The target is the flagellar protein FliS from Veillonellaceae.

Target sequence: MTGQLQRNRSVSKDTERRKAMNTMYDAVMKMEQLLGVYERLIDDLAGYMKENGIDYTNDDSVHPAIMLYSEAGRIYSRLLRTRKMEDLLRMEGEYNLMNGMVNEMKAGAWANLSGEDVSRKVM

Starting binder sequence: MSRPSFADEIIEYFRKVARASGSPDGEELEILLDELQRARRAGDKAEYRRVFRRVARVYDRLD

Predicted complex (target, then binder):
């Protein structure tokens, strides 16, 4: 009687620990996946700025790519310290939103955010 | 019917970033983004540049 109950508690503890390790493993794998897509996004933004002569160190540079590049970098740094799946899923949603904005910018939608062309904003 | 411009989308995105910070810098950033929007809509290029640089500086202080 007593030995069987102790064995059952030991099996339950092993099961609980195994579930916790699997949850942690899934979160680490998701975090590594997101690091990869953000690295590509950051590279895409850097390439876009280089191709378009946008120098983020120039005080006169007001292109939205500069802000997006900085934000992607901030998210990447936060991602390195994120371990909870719910937080990672939220950051995945953030990636989808930012990637969409970057794609719109590359397609020529950005023209009216620079101070040089604000008058092009029409209804 | 006109759709929200891409510039509106970008400014709203960073307004949400500012609001999520919950800090005095975030509150300052929200104010500056409103100023940036007004300068953009008015076609005031000098004001837009001046405010954009303030936006970028306050943004860099967000953690």
């Amino acid at each position: 009687m007593t030995g069987q109950l102790q064995r059952n508690r030991s099996v339950s503890k092993d099961t609980e620990r195994r579930k916790a390790m699997n949850t942690m493993y899934d979160a680490v794998m998701k975090m590594e996946q997101l690091l990869g897509v953000y690295e590509r996004l950051i590279d895409d933004l850097a390439g876009y700025m280089k191709e378009n002569g946008i120098d983020y160190t120039n005080d006169d540079s007001v292109h939205p790519a500069i802000m997006l590049y900085s934000e992607a970098g901030r998210i990447y740094s936060r991602l390195l310290r994120t371990r909870k799946m719910e937080d990672l899923l939220r950051m995945e949603g953030e990636y989808n939103l930012m990637n969409g904005m970057v794609n719109e910018m590359k397609a020529g939608a950005w023209a009216n955010l620079s101070g040089e062309d604000v008058s092009r904003k029409v209804m | 019917m006109s759709r929200p411009s891409f510039a509106d989308e970008i400014i709203e995105y960073f307004r949400k970033v500012a609001r999520a910070s919950g800090s005095p810098d975030g509150e300052e950033l929200e104010i500056l983004l409103d100023e940036l929007q007004r300068a953009r809509r008015a076609g005031d290029k000098a004001e837009y540049r001046r405010v954009f640089r303030r936006v970028a500086r306050v943004y860099d202080r967000l953690d």

All structures and effects on binding described here are computed, not measured.

## Round 1: S5F and V17I

Binder loop residue S5 has no steady target contact, while V17 in helix 1 rests against target E71. The S5F/V17I variant is predicted to bind about as well as the starting design, which remains the baseline. The pose shifts, but F5 finds no partner and I17 still meets E71, so the added bulk seems to offer little.

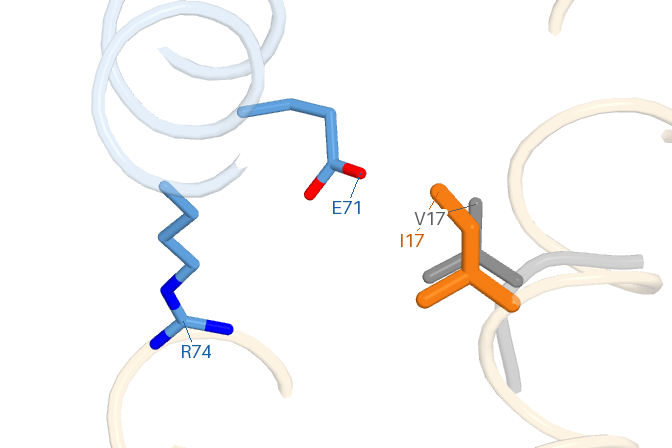
V17I near target E71 and R74, with the old side chain gray, the new one orange and target residues blue. Dashes in these pictures mark polar contacts in a single prediction; a bond that most other predictions lack is treated as absent in the text.

## Round 2: Y13E

Y13 in binder helix 1 lies against target E71, L97, M98 and M101. Following Y13E, the binder is expected to bind more weakly. No reliable pose emerges, but trading an aromatic ring for a carboxylate plausibly suits neither the hydrophobic patch nor the acidic E71.

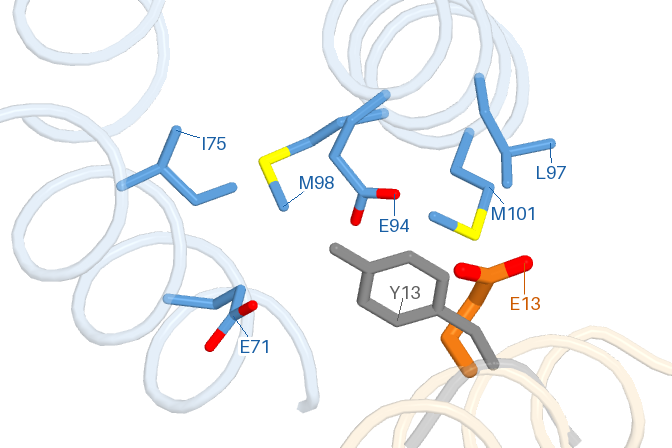
Y13E laid onto the earlier pose, near target E71, L97, M98 and M101.

## Round 3: R40K and A56Q

R40 in binder helix 2 makes no lasting contact, and A56 in helix 3 grazes target M67. With R40K and A56Q, predicted engagement is enhanced, and both are kept. K40 remains unengaged and Q56 only brushes target I66 and M67, so the contacts do not explain the gain.

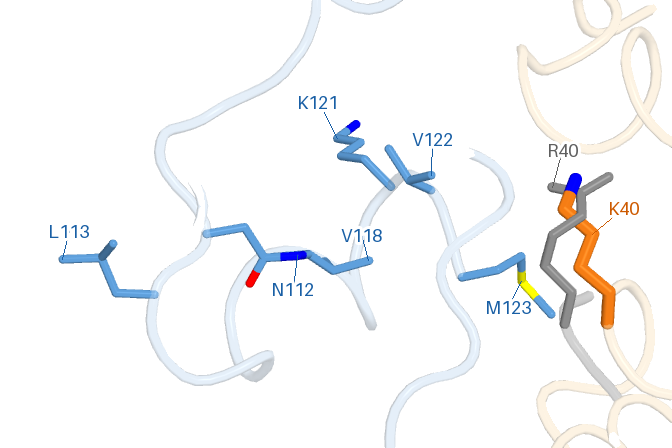
R40K near target L113 and V118.

## Round 4: S5D and F6I

Binder S5 still lacks a partner, whereas F6 in helix 1 contacts target M101, E104 and M105. The S5D/F6I variant performs better in the model and becomes the baseline. I6 trades M105 for target W110, and binder Y13 and Y59 gain hydrogen bonds to target E71 and R74, respectively. Isoleucine may seat the helix better, though D5 could also contribute.

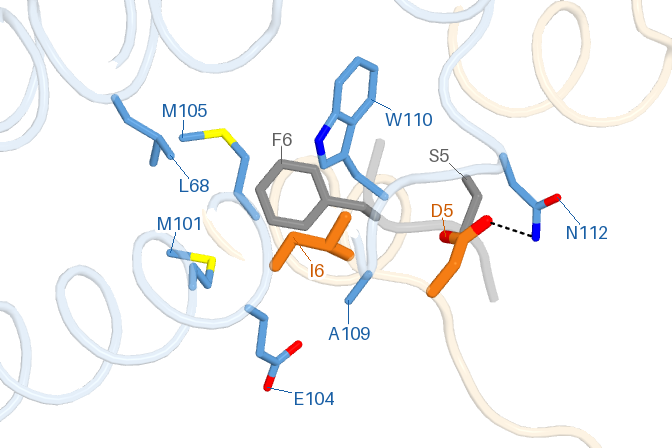
F6I and S5D near target M101, E104, M105 and W110.

## Round 5: F14V

F14 in binder helix 1 spans target M67, L68 and E71. In the presence of F14V, modelled binding appears diminished. V14 reaches only M67, binder Q56 and Y59 lose that methionine, and binder Y13 loses its hydrogen bond to E71. New contacts along helix 1 apparently fail to compensate in this background.

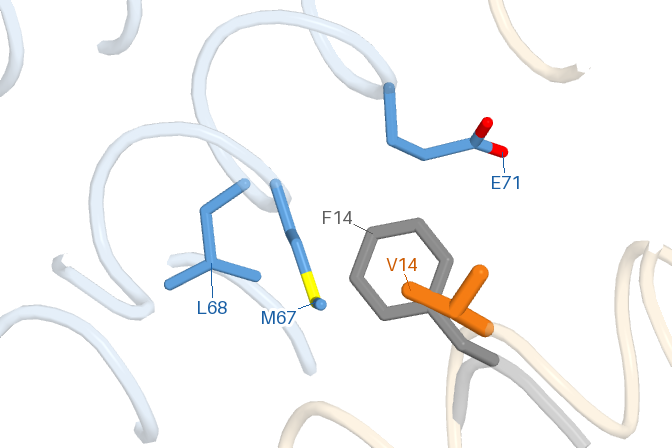
F14V beside target M67, L68 and E71.

## Round 6: I6Y and F14Y

Binder I6 touches target M101, E104 and W110, while F14 covers target M67, L68 and E71. The I6Y/F14Y variant is predicted to bind far less avidly than the baseline. Its pose is too uncertain to read. Crowding at position 6 or burial of a hydroxyl at either site could be responsible.

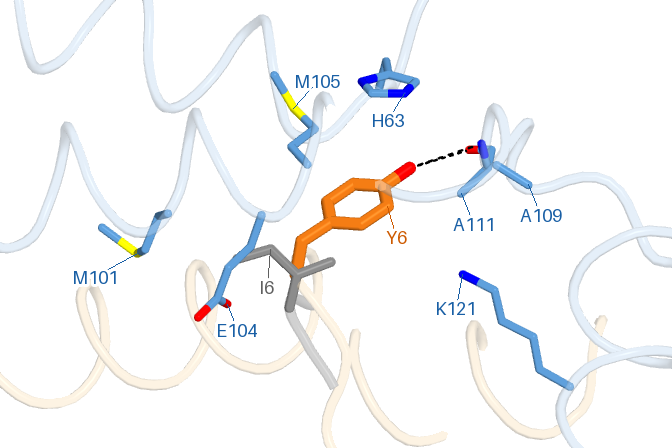
I6Y near target M101, E104 and M105.

## Round 7: A7I and F14V

In binder helix 1, A7 sits against target L113, and F14 against target M67, L68 and E71. Following A7I and F14V, computed binding is much weaker. I7 only skims target W110, A111 and L113, and V14 scarcely reaches M67. F14V alone costs less, which suggests that a bulky, branched residue fits poorly at position 7.

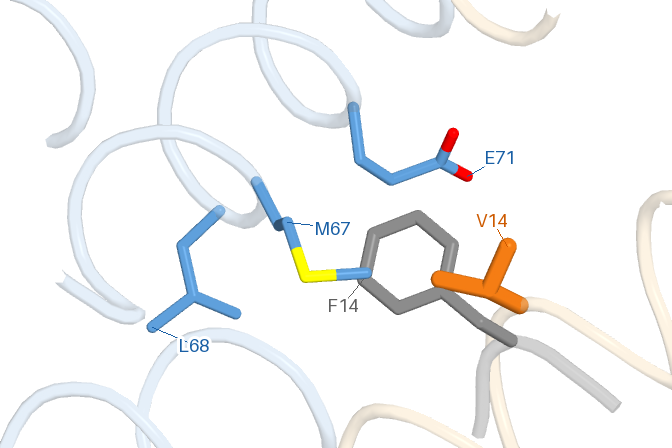
F14V with target M67, L68 and E71.

## Round 8: R53K

R53 in binder helix 3 makes only glancing contact with D59 in a target loop. If the binder takes on R53K, its engagement is expected to be greatly enhanced, and this becomes the baseline. K53 lies against D59 and hydrogen-bonds to the backbone of target N58 and S61. Since the charge is unchanged, the gain probably comes from geometry: a compact ammonium group can fit among backbone carbonyls where a broad guanidinium may not.

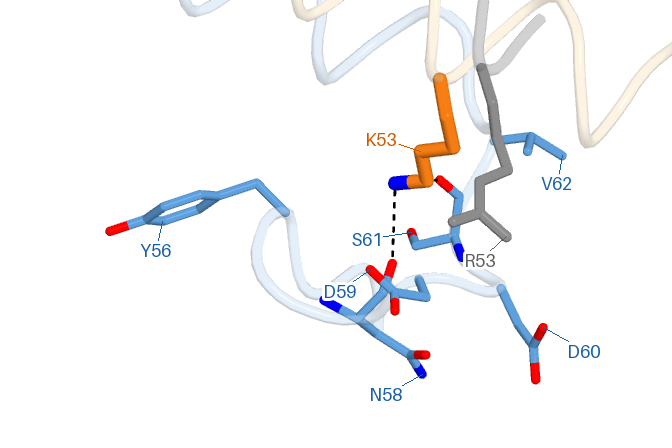
R53K beside target N58, D59 and S61.

## Round 9: F14V

Binder F14 now contacts target M67 and E71. In the model, F14V performs on par with the baseline and is not adopted. V14 again holds only M67, while binder I10, V17 and F52 pick up target M67, E71 and I66, respectively. Unlike in round 5, K53 is present, and its anchoring may make the ring more dispensable.

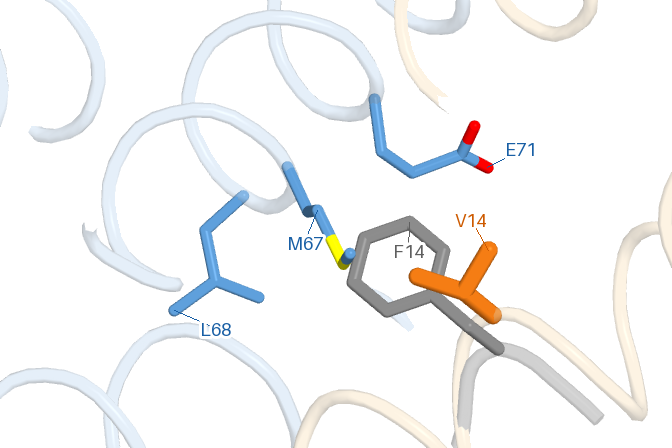
F14V near target M67, L68 and E71.

## Round 10: Y59M

Y59 in binder helix 3 lies across target M67, S70 and E71, hydrogen-bonding to the side chain and backbone of E71. With Y59M, predicted binding appears diminished. M59 retains only M67, and binder Y13 also lets go of E71. Methionine supplies hydrophobic contact but presumably cannot replace the hydroxyl's polar interactions.

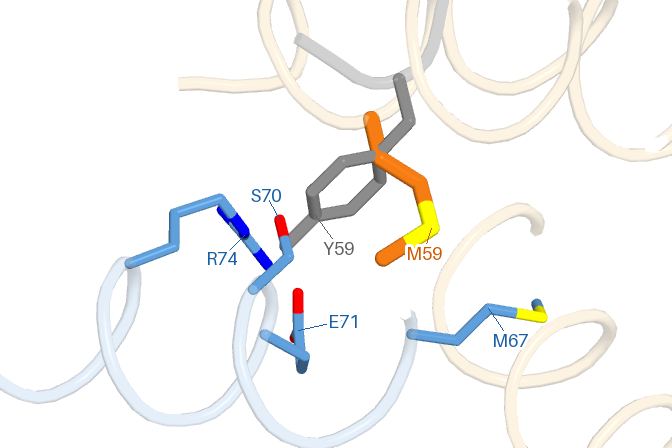
Y59M beside target M67, S70, E71 and R74.

## Round 11: E9L and K53E

E9 in binder helix 1 touches target M101 near the like-charged E104, and binder K53 holds target N58, D59 and S61. The E9L/K53E variant is predicted to bind far less avidly than the baseline. L9 and E53 merely graze M101 and D59, respectively. Glutamate cannot donate the backbone hydrogen bonds and faces an acidic loop, which probably outweighs any repulsion relieved at position 9.

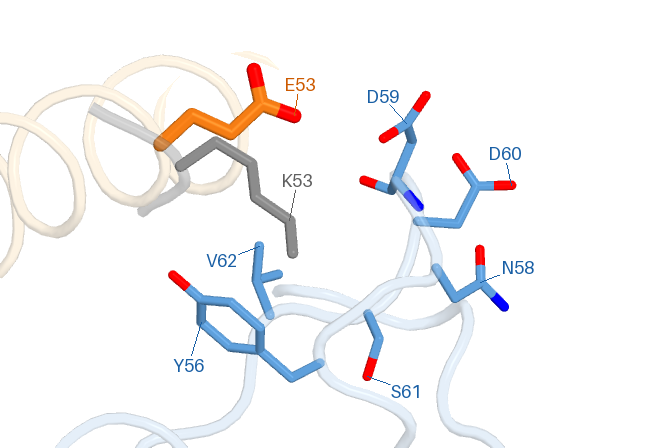
K53E near target N58, D59, D60 and S61.

## Round 12: K53S

This mutation replaces only binder K53, which bonds to the backbone of target N58 and S61. Following K53S, the binder is expected to bind much more weakly. S53 hardly reaches target D59, and the hydrogen bonds vanish. Serine is likely too short, so losing the lysine is costly even without charge reversal.

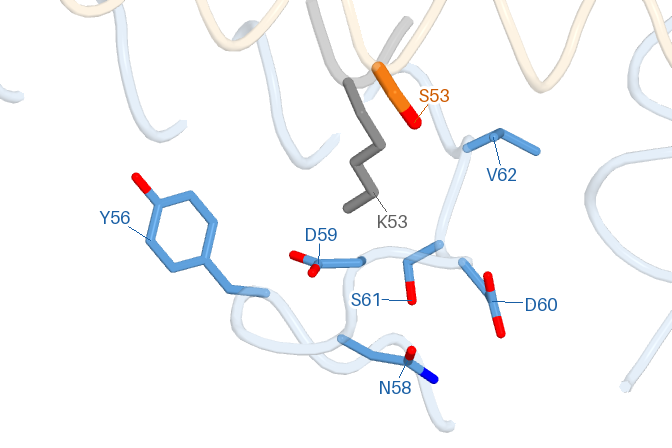
K53S beside target N58, D59 and S61.

## Round 13: G43L

G43 sits in a binder loop without a steady target partner. If the binder takes on G43L, predicted engagement is preserved, and the baseline stands. L43 just brushes target V118, while binder K40 and F52 lose their current contacts with target L113 and P64, respectively. The leucine seems too peripheral to help.

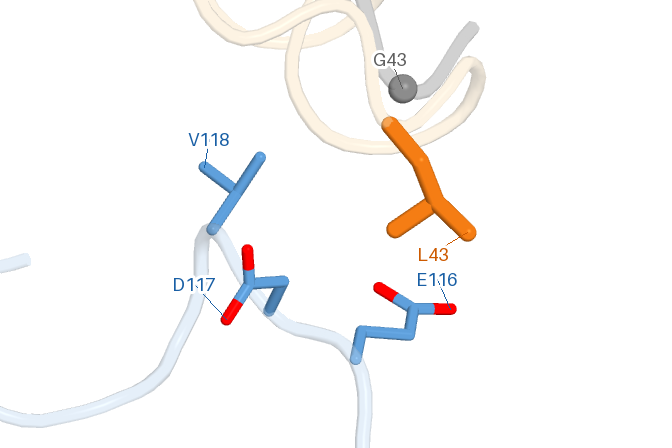
G43L near target E116, D117 and V118.

## Round 14: F14H and D63R

Binder F14 contacts target M67 and E71, and the binder's terminal D63 grazes target R74. The F14H/D63R variant performs worse than the baseline in the model. H14 touches target M67, L68 and E71 and bonds to the M67 backbone, while R63 lies against R74. Burying a polar ring or pairing positive charges might explain the loss, and these cannot be separated here.

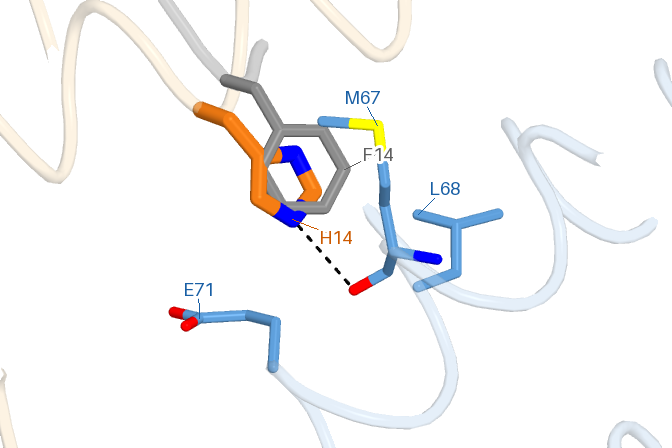
F14H beside target M67, L68 and E71.

## Round 15: F52I

F52 in binder helix 3 nestles against target V62, H63, P64 and M67. In the presence of F52I, computed binding appears sharply diminished. I52 keeps only V62, and the pose shifts. The broad ring probably sets the binder's position, and a new salt bridge from binder K53 to target D60 does not make up for it.

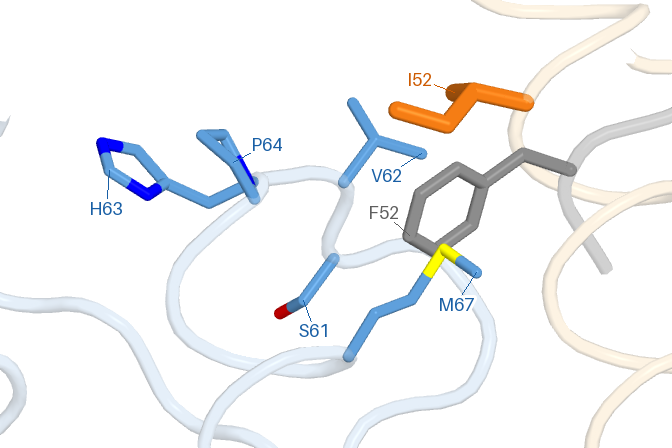
F52I near target V62, H63, P64 and M67.

## Round 16: F14Q and Y48T

Binder F14 meets target M67 and E71, while Y48 in helix 3 covers target V62. The F14Q/Y48T variant is expected to bind far less avidly than the baseline. Q14 keeps only M67, and T48 scarcely reaches V62. Binder F52 loses target H63 and P64, and K53 its bond to target N58, suggesting that the pair loosens the hold on this loop.

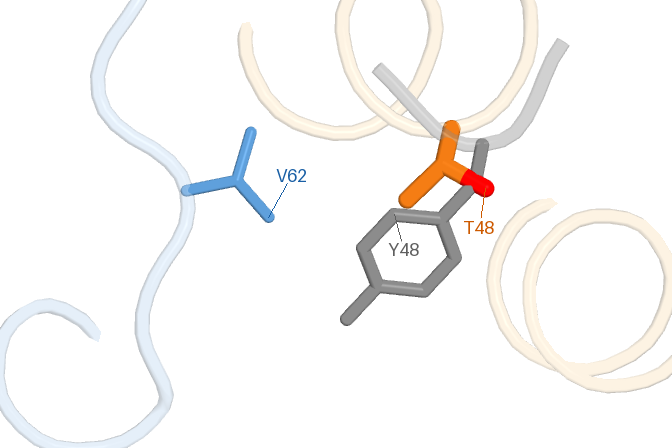
Y48T beside target V62.

## Round 17: K40F

K40 in binder helix 2 now rests against target L113. Following K40F, the binder is predicted to bind more strongly, and the mutation is kept. F40 touches both L113 and target V118, a hydrophobic pair that likely suits an aromatic ring better than a charged side chain.

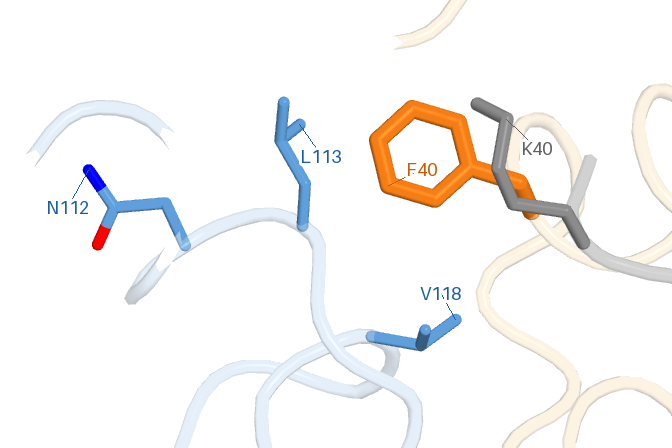
K40F near target L113 and V118.

## Round 18: A39M and K53M

A39 in binder helix 2 has no steady contact, while K53 bonds to target N58 and S61 and touches D59 and V62. With A39M and K53M, predicted engagement is severely impaired. M39 finds no partner, M53 contacts only target D60, and the pose shifts. Methionine has roughly lysine's reach, so the missing ammonium group is the likely cause, though A39M is not tested alone.

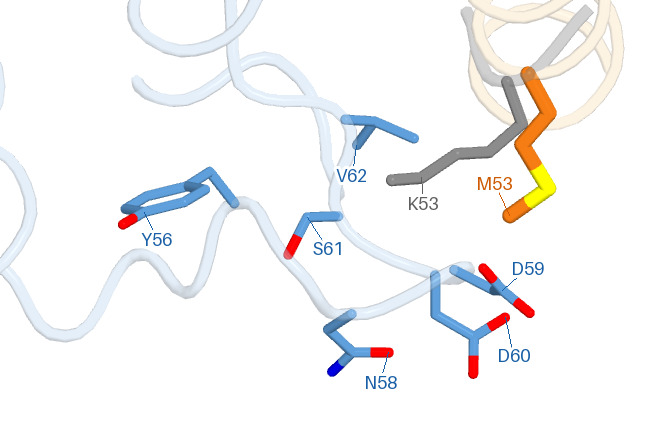
K53M beside target N58, D59, D60 and S61.

## What the target wants

The best design comes from round 17. It carries S5D, F6I, R40F (by way of lysine), R53K and A56Q, and is predicted to bind far better than the start, with a confidently modelled interface.

Final binder sequence: MSRPDIADEIIEYFRKVARASGSPDGEELEILLDELQRAFRAGDKAEYRRVFKRVQRVYDRLD

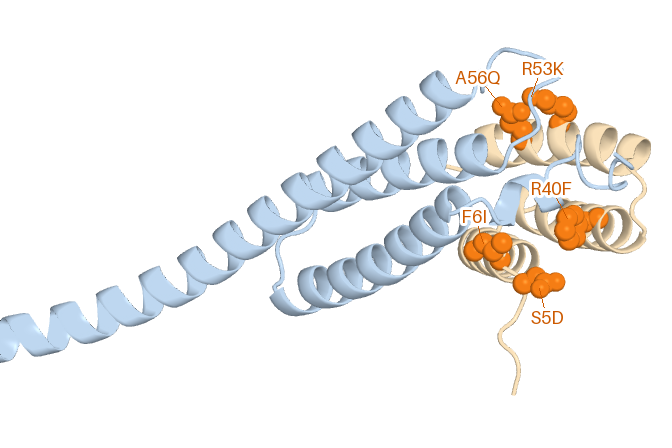
The final complex, with the target pale blue, the binder pale orange and side chains that differ from the start as orange spheres.

At the target's N58–P64 stretch, the predictions favor lysine at binder position 53 to bond to the backbone and phenylalanine at 52 for broad packing. Alongside them, binder Y48 covers target V62, and R49 forms a salt bridge with target D60. Tyrosines at binder positions 13 and 59 combine hydrophobic packing with hydrogen bonds to target E71.

Elsewhere, the models favor nonpolar side chains: binder I6, A7 and I10 against the patch containing target M101, W110 and L113, and phenylalanine at 40 against target L113 and V118. Phenylalanine is the safest choice at binder position 14, although valine is tolerated once K53 is present.

The predictions argue against replacing binder K53, shrinking F52, placing an acid at 13 or giving up the tyrosine at 59. On the less certain evidence of paired mutations, they also disfavor tyrosine at 6, bulk at 7, polar residues at 14 and a short side chain at 48.